# An antibody against the helical face of Cas2

How can a binder grip helices whose surface mixes carboxylates, lysines and tyrosines? Charged groups need partners to replace the water they lose, while aromatic rings need close-fitting neighbours. CRISPR-associated endonuclease Cas2 from Nitrosopumilus sp. poses this problem to an antibody Fv.

Target sequence: MGQVSFFEINLSYKDINQILDDLYSNIEKTNNNKIKNIYKILDTSKDAISSSLSPSSLSQSSLSQSSPPKTSTKIKLRHDQWIKIIECCQSNEYITELLESKINFLKKYKQKAIN

Starting heavy and light chains: VH: EVQLVESGGGLVQPGGSLRLSCAASGFTYGSLHFHWVRQAPGKGLEWVGLINTNSGLTIYDPKFQDRATISADNSKNTAYLQMNSLRAEDTAVYYCARRQTQRFEYWGQGTLVTVSS VL: DIQMTQSPSSLSASVGDRVTITCRASRDIDDILNWYQQKPGKAPKVLIYYADRLKEGVPSRFSGSGSGTDYTLTISSLQPEDFATYYCLQDYNSRGTFGQGTKVEIK

Backbone model:
């Protein structure tokens, strides 16, 4: 059974950290628990990138210089959580445009699947 | 006020073990990770590993993978570093550090471990 | 594992001099590079993050630049309080790799 309200967006380590910066600033001002929960999900999700550099894969560092370990990971959140992220990141044009573009694509894909 | 306080350092014999603690206070949120960083006398900073206190995930520099264990007790807001099979080159000040987002914003004062017979 | 090569290992300079410290990463780290200052007996303090963003409260004589694999910390006019060891840190993957450090000595 599919999760109708969820969007999976592939984000780089750098993009996740920029989002975390903006969420942190909002939490300092609002102490909002929903935003804190999103922060924890994102901060933990980027560990998938960190753990892909396991010691066994890193022990072949000369080969892995040109063979990238994970540089991004899929983040699965509800649509309302993505909207909350966009609201927190409004002053960051790069992140706002990135997320809105990816969400608009996913909305069009879901609409085609329904029709 | 955000604080990190390391403890558990001291004199240890070669081949011995140690267990360091890092007590955190004043954190309301922020990065979920505790990091251990060490510095041998007169030498540079060396990352040892991390724990994500939300998931329990640990990641180690390969140099320490087989003899270091990082753990946490969330009820005490404390992280631990257990190191075994200590050698003279493990003599260092051991810091714990936490990030505000993607930078090490918060550091403890460090605890000195001396490995000597 | 990402290797960071920092140079020089030490330097001596006069108050007012322009000081430049470089770090090279073994691979592209997408500007996720921080600069730290450490004074004797103290924990490191962050100066610059994301290669070129000055942390609030850090004097404007400090600046960072670079991209890809090559990064630079510049002190435009060295002050007596800038005697310290400086480290770059890649943070591309949470696992943190420090450069070996640059000791800045005031003549």
């Amino acid at each position: 059974m599919g999760q109708v309200s969820f969007f999976e967006i592939n984000l780089s380590y750098k993009d996740i950290n920029q989002i975390l910066d903006d969420l942190y600033s909002n939490i300092e001002k609002t102490n909002n628990n929903k935003i804190k929960n999103i922060y924890k999900i994102l901060d933990t999700s980027k560990d998938a990138i960190s753990s892909s550099l396991s010691p066994s894969s890193l022990s072949q560092s000369s080969l892995s210089q040109s063979s990238p370990p994970k540089t991004s990971t899929k983040i699965k959140l509800r649509h309302d959580q993505w909207i909350k992220i966009i609201e927190c990141c409004q002053s960051n044009e790069y992140i706002t445009e990135l997320l809105e573009s990816k969400i608009n694509f996913l909305k069009k894909y879901k609409q085609k699947a329904i029709n | 006020e955000v604080q990190l306080v390391e403890s558990g350092g001291g004199l240890v014999q070669p081949g011995g073990s140690l267990r360091l603690s890092c007590a955190a206070s004043g954190f309301t949120y922020g990065s979920l990770h505790f990091h251990w960083v060490r510095q041998a006398p007169g030498k540079g900073l060396e990352w040892v590993g991390l724990i994500n206190t939300n998931s329990g995930l640990t990641i180690y520099d390969p140099k320490f993978q087989d003899r270091a264990t990082i753990s946490a007790d969330n009820s005490k807001n404390t992280a631990y570093l257990q190191m075994n099979s200590l050698r003279a080159e493990d003599t260092a000040v051991y810091y714990c550090a936490r990030r505000q987002t993607q930078r090490f914003e918060y550091w403890g004062q460090g605890t000195l471990v001396t490995v000597s017979s | 594992d990402i290797q960071m090569t920092q140079s020089p290992s030490s330097l001596s300079a006069s108050v007012g001099d322009r000081v430049t410290i470089t770090c090279r990463a073994s691979r592209d780290i997408d500007d996720i590079l921080n600069w730290y200052q450490q004074k004797p007996g103290k924990a490191p303090k962050v100066l610059i993050y994301y290669a070129d963003r000055l942390k609030e409260g850090v004097p404007s004589r400090f600046s960072g630049s670079g991209s890809g694999t090559d990064y630079t910390l510049t002190i435009s006019s060295l002050q007596p309080e800038d005697f310290a060891t400086y480290y770059c840190l890649q943070d591309y993957n949470s696992r943190g790799t420090f450069g070996q450090g640059t000791k800045v000595e005031i003549k």

Nothing here is measured: every structure and outcome is a computer prediction. Numbering is sequential along each chain, and binder residues are marked heavy or light. Each variant is built on, and compared with, the incumbent, the best design so far.

## Around target Gln18 and Asp21

What does light p.Arg53His do in CDR-L2?

Prediction: Computed binding goes down. Light Arg53 only grazes target Gln18, yet with histidine the model cannot place the binder reliably. So faint a contact does not explain the loss.

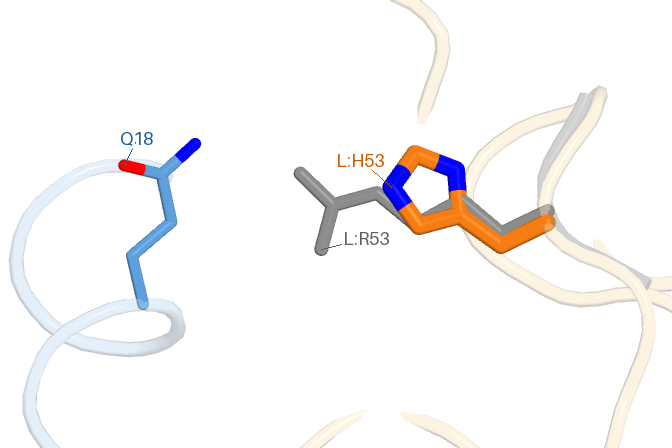
Light p.Arg53His near target Gln18, with the old side chain gray, the new one orange and target residues blue. Throughout, dashed lines are the polar contacts of just the one model drawn; the text counts only contacts that most of the models share.

How does heavy p.Thr101Tyr fare in CDR-H3?

Prediction: Predicted affinity is higher, and this variant becomes the incumbent. Threonine touches target Leu20 and hydrogen-bonds to Asp21. Tyrosine rests against target Asp21 and Tyr24 and hydrogen-bonds to Ser25 and Glu28, while heavy Gln100 gains a bond to target Tyr39. Reaching farther along the helix probably accounts for the gain.

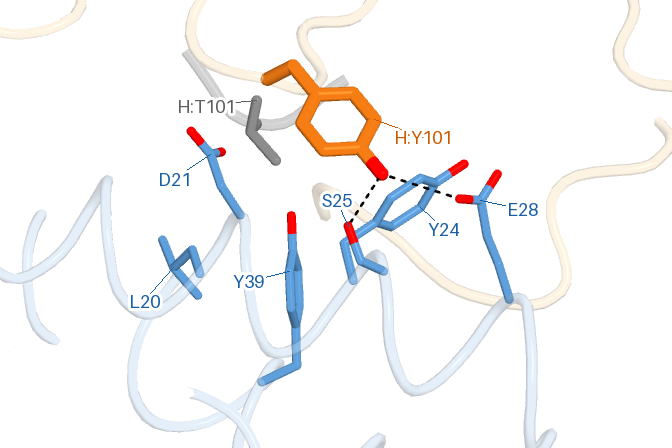
Heavy p.Thr101Tyr with target Asp21, Tyr24, Ser25 and Glu28.

## Around target Tyr13, Asp47 and Ser50

What follows from adding a methyl group in CDR-L3 with light p.Ser94Thr?

Prediction: The variant is a poorer predicted binder. Serine hydrogen-bonds to target Tyr13 through both backbone and side chain, whereas threonine only brushes the area. Light Asn93 and heavy Ile59 also lose hold of target Ser50, suggesting that the methyl crowds a tight junction.

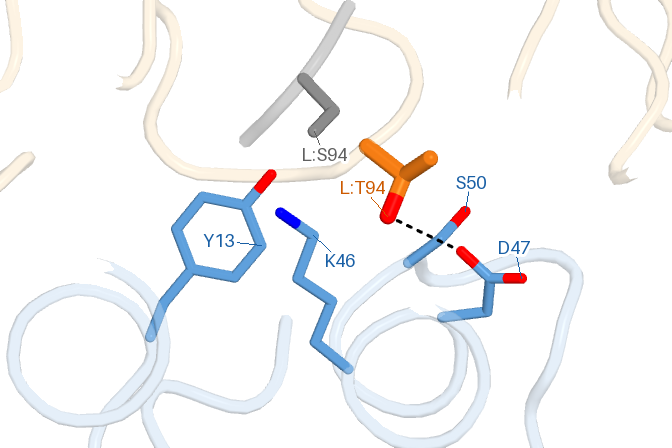
Light p.Ser94Thr with target Tyr13, Lys46, Asp47 and Ser50.

What happens when heavy p.Asn52Gln and heavy p.Ile59Leu are combined in CDR-H2?

Prediction: Predicted binding is greatly reduced. In the incumbent, heavy Asn52 hydrogen-bonds to target Thr44 and Asp47, and heavy Ile59 lies against target Ser50 and Ser51. The variant has no dependable placement. Both mutations preserve chemistry while changing shape, but neither can be blamed individually.

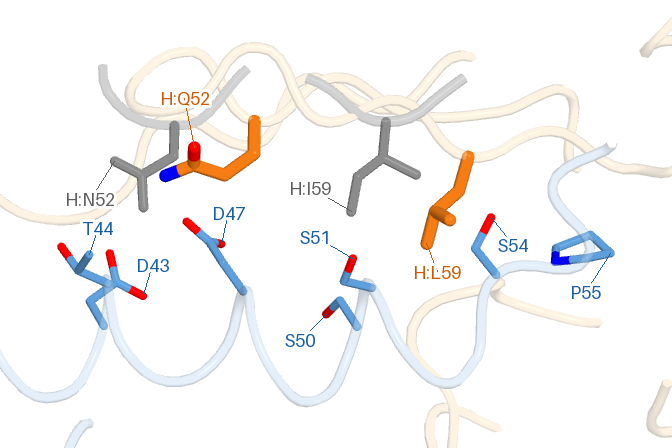
Heavy p.Asn52Gln and p.Ile59Leu with target Thr44, Asp47, Ser50 and Ser51.

And heavy p.Asn52Thr together with light p.Tyr92Asp?

Prediction: Computed binding drops sharply, again without a trustworthy pose. The pair removes the amide that bonds to target Thr44 and Asp47 and puts a charge where a ring skims target Tyr13 and Thr71. Both double variants implicate heavy Asn52, but neither isolates it.

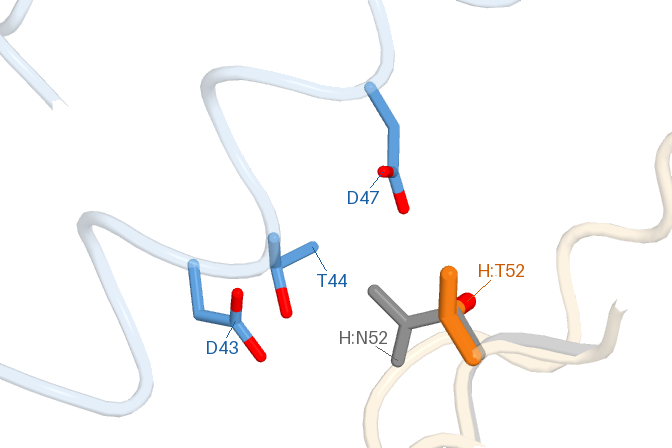
Heavy p.Asn52Thr, laid onto the earlier design's pose, with target Asp43, Thr44 and Asp47.

What is the effect of light p.Asn93Leu in CDR-L3?

Prediction: This is a better predicted binder and the new incumbent. Asparagine touches target Leu53 and bonds through its backbone to Ser50. Leucine keeps both contacts and adds target Tyr13 and Ile49. A hydrocarbon side chain appears to suit this nonpolar patch better than an amide.

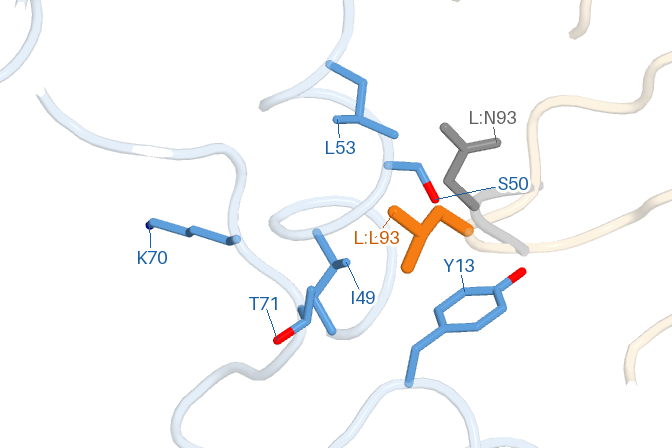
Light p.Asn93Leu with target Tyr13, Ile49, Ser50 and Leu53.

## The first and second heavy loops and the light-chain rim

How does CDR-H1 respond to heavy p.Leu32Pro?

Prediction: Predicted affinity is lower. Leucine leans on target Lys40 and makes a backbone hydrogen bond to Asp43; proline merely brushes Tyr39. Heavy Ser31 and His33 lose contacts too, although CDR-H2 gains hydrogen bonds. Proline lacks a backbone NH and restricts the loop, which may disturb its fit.

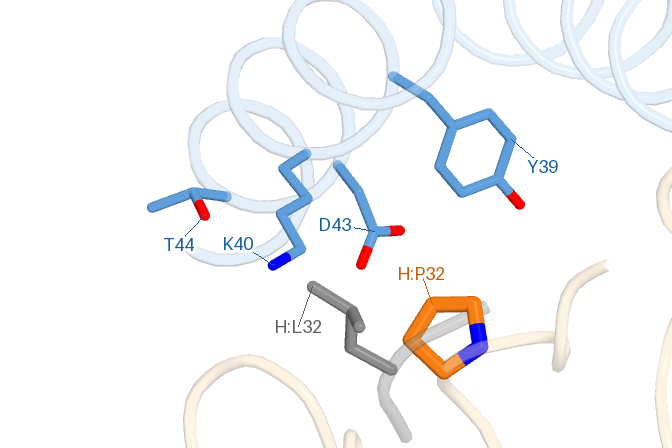
Heavy p.Leu32Pro with target Tyr39, Lys40 and Asp43.

What comes of trimming CDR-L1 with light p.Arg27Ala?

Prediction: Predicted binding is essentially unchanged, so the incumbent stays. Neither residue touches the target consistently, which probably explains the tolerance. A hydrogen bond from heavy Tyr101 to target Ser25 disappears without evident cost.

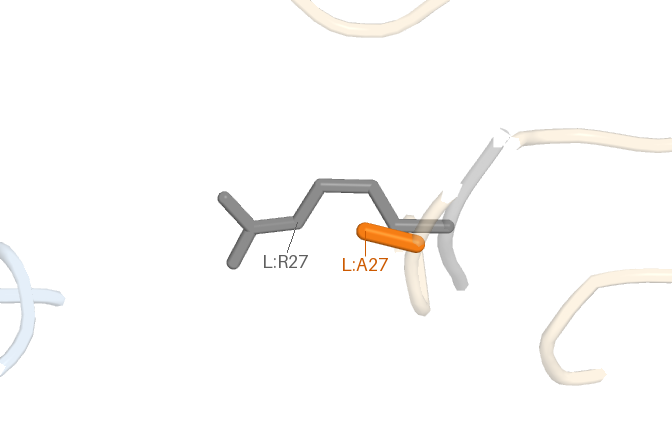
Light p.Arg27Ala, with no target residue close enough to be drawn.

What does an aromatic ring do in CDR-H2, through heavy p.Leu57Phe?

Prediction: Computed binding stays about level, and leucine is retained. Phenylalanine extends leucine's contact with target Asp47 to Ser50 and Ser51, but heavy Ile59 loses Ser51. The ring may simply take over surface that a neighbour already covers.

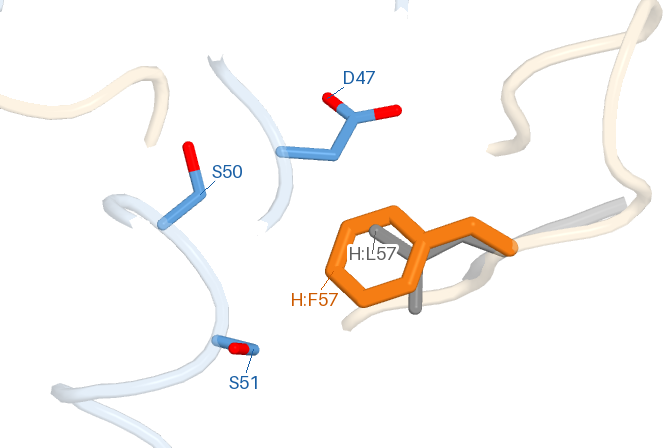
Heavy p.Leu57Phe with target Asp47, Ser50 and Ser51.

What about light p.Tyr92Leu in CDR-L3?

Prediction: Predicted binding is reduced. Tyrosine only skims target Tyr13 and Thr71, whereas leucine settles against Tyr13, and heavy Gln102 gains a bond to the backbone of target Asn17. These apparent gains leave the decline unexplained.

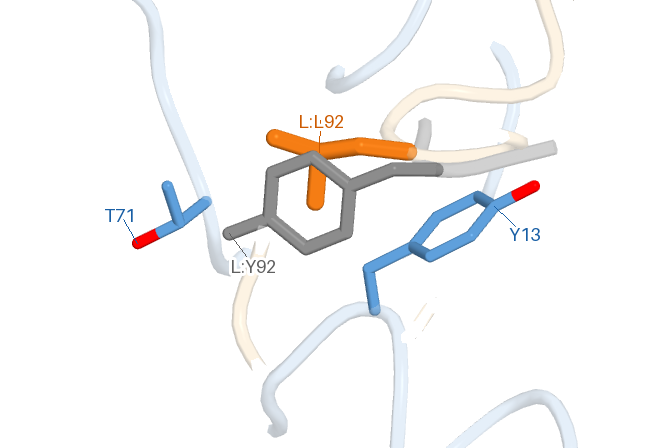
Light p.Tyr92Leu with target Tyr13 and Thr71.

What results from placing a charge in CDR-H1 with heavy p.Leu32Lys?

Prediction: The variant is a much poorer predicted binder. The pose shifts, leucine's contacts with target Lys40 and Asp43 vanish, and lysine scarcely reaches Tyr39. Neighbouring heavy Tyr29, Ser31 and His33 lose the same contacts as with proline. Leucine therefore seems to help seat the whole loop, and repulsion from target Lys40 may add to the penalty here.

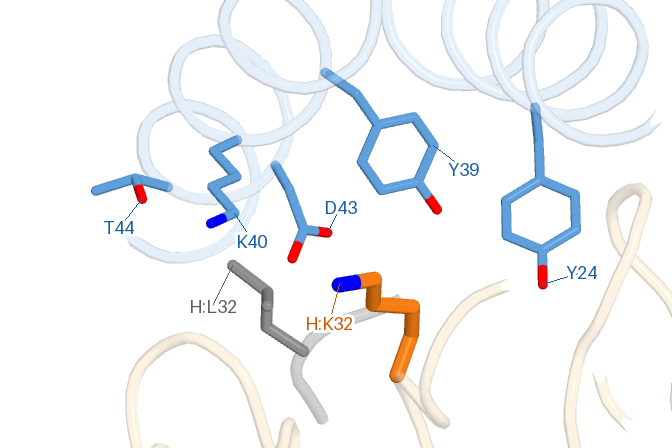
Heavy p.Leu32Lys with target Tyr39, Lys40 and Asp43.

## CDR-H3 and the flanking nonpolar contacts

What changes with heavy p.Tyr101Ser?

Prediction: Predicted affinity is far lower. Serine hydrogen-bonds to target Asp21 but gives up the ring's contacts with Tyr24, Ser25 and Glu28. Heavy Gln100 also loses its bond to target Tyr39. Leaving that stretch of helix uncovered is the likely cost.

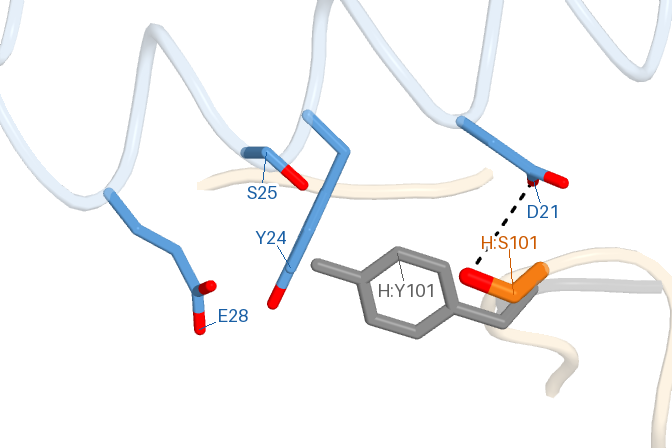
Heavy p.Tyr101Ser with target Asp21, Tyr24, Ser25 and Glu28.

How do heavy p.Tyr101Thr and heavy p.Phe104Arg behave together?

Prediction: Computed binding goes up, making this pair the incumbent. The restored threonine touches target Asn17 and Leu20 and hydrogen-bonds to Asp21. Where phenylalanine has no lasting contact, arginine lies along target Tyr24, bonds to Ser25 and forms a salt bridge with Glu28.

The pose shifts: heavy Tyr29 gains target Tyr39 and Lys40, while heavy Leu32 releases Lys40 and Asp43. The pair seems to divide the helix between them, with arginine covering what tyrosine vacates, though neither mutation is tested alone on this incumbent.

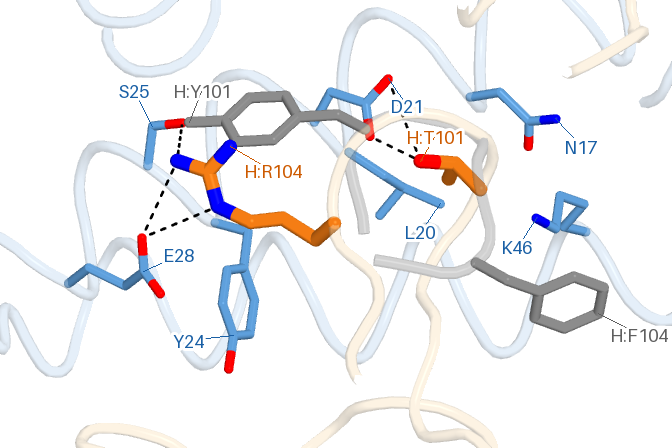
Heavy p.Tyr101Thr and p.Phe104Arg, with the old binder laid onto the new pose, beside target Leu20, Asp21, Tyr24, Ser25 and Glu28.

What does removing a hydroxyl from CDR-H1 with heavy p.Tyr29Phe do?

Prediction: Predicted affinity is about the same, and tyrosine stays. Both rings nestle among target Tyr24, Ile27, Lys36, Tyr39 and Lys40, keeping a backbone bond to Tyr24. Heavy Ser31 and Gln100 each lose a hydrogen bond, but the hydroxyl appears dispensable.

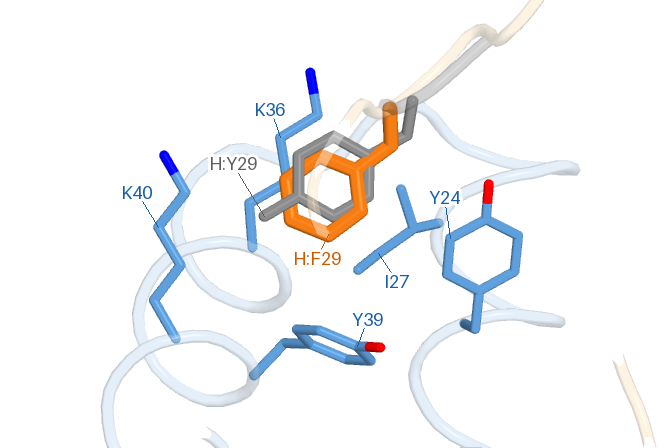
Heavy p.Tyr29Phe with target Tyr24, Ile27, Lys36, Tyr39 and Lys40.

How does light p.Leu93Val compare?

Prediction: Computed binding holds steady, so leucine remains. In the shifted pose, leucine touches only target Tyr13. Valine also reaches target Ile49, Leu53, Leu58 and Thr71 and bonds through its backbone to Ser50. The wider contact brings no advantage, suggesting that nonpolar character matters more than exact shape.

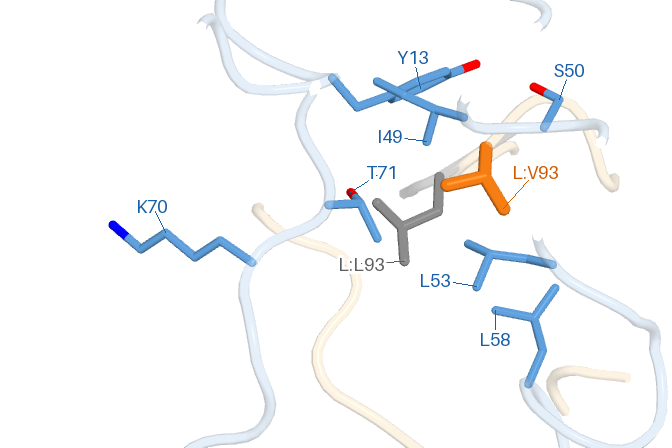
Light p.Leu93Val with target Tyr13, Ile49, Ser50, Leu53, Leu58 and Thr71.

What happens when heavy p.Arg104Lys exchanges one cation for another?

Prediction: Predicted binding is roughly unchanged, and arginine is kept. Lysine preserves the contact with target Tyr24 and the salt bridge to Glu28. The bond to target Ser25 goes, while heavy Tyr106 gains one to Glu28. A long, positive side chain seems sufficient.

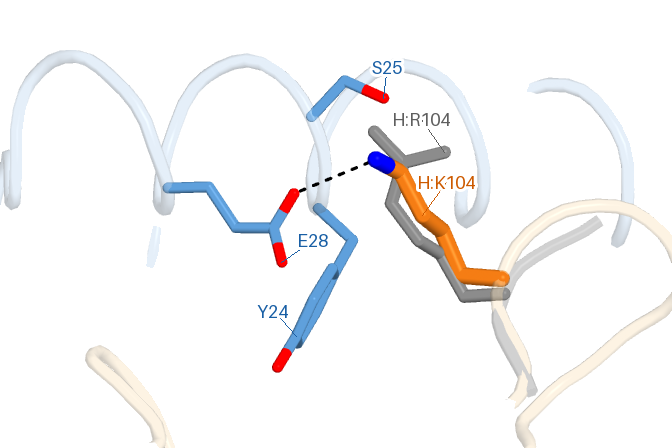
Heavy p.Arg104Lys with target Tyr24, Ser25 and Glu28.

## What this surface asks of a binder

The best design carries light p.Asn93Leu and heavy p.Phe104Arg, with heavy position 101 back at threonine. It is a far better predicted binder than the start, and its interface is modelled with confidence.

Final sequences: VH: EVQLVESGGGLVQPGGSLRLSCAASGFTYGSLHFHWVRQAPGKGLEWVGLINTNSGLTIYDPKFQDRATISADNSKNTAYLQMNSLRAEDTAVYYCARRQTQRREYWGQGTLVTVSS VL: DIQMTQSPSSLSASVGDRVTITCRASRDIDDILNWYQQKPGKAPKVLIYYADRLKEGVPSRFSGSGSGTDYTLTISSLQPEDFATYYCLQDYLSRGTFGQGTKVEIK

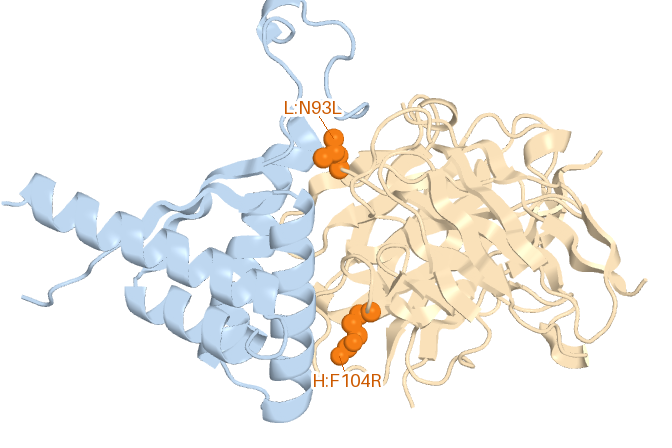
The final complex, with the target pale blue, the binder pale orange and side chains that differ from the start as orange spheres.

The predictions favor covering target Tyr24, Ser25 and Glu28, best achieved here by arginine or lysine at heavy 104 alongside heavy Thr101 at target Asp21. They favor an aromatic ring at heavy 29, leucine at heavy 32, and leucine or valine at light 93 beside target Tyr13. Small, polar light Ser94 and light Tyr92 are worth keeping, as is light Arg53, for reasons the contacts only partly reveal.

In the final model, heavy His33, Asn52, Asn54 and Ser55 supply hydrogen bonds to the acidic patch of target Asp43 and Asp47, while light Asp31 pairs with target Lys14. The predictions disfavor proline or lysine at heavy 32, branching at light 94, serine in place of heavy Tyr101, and both paired changes involving heavy Asn52. Extra contacts alone, as at heavy 57, do not ensure higher predicted affinity.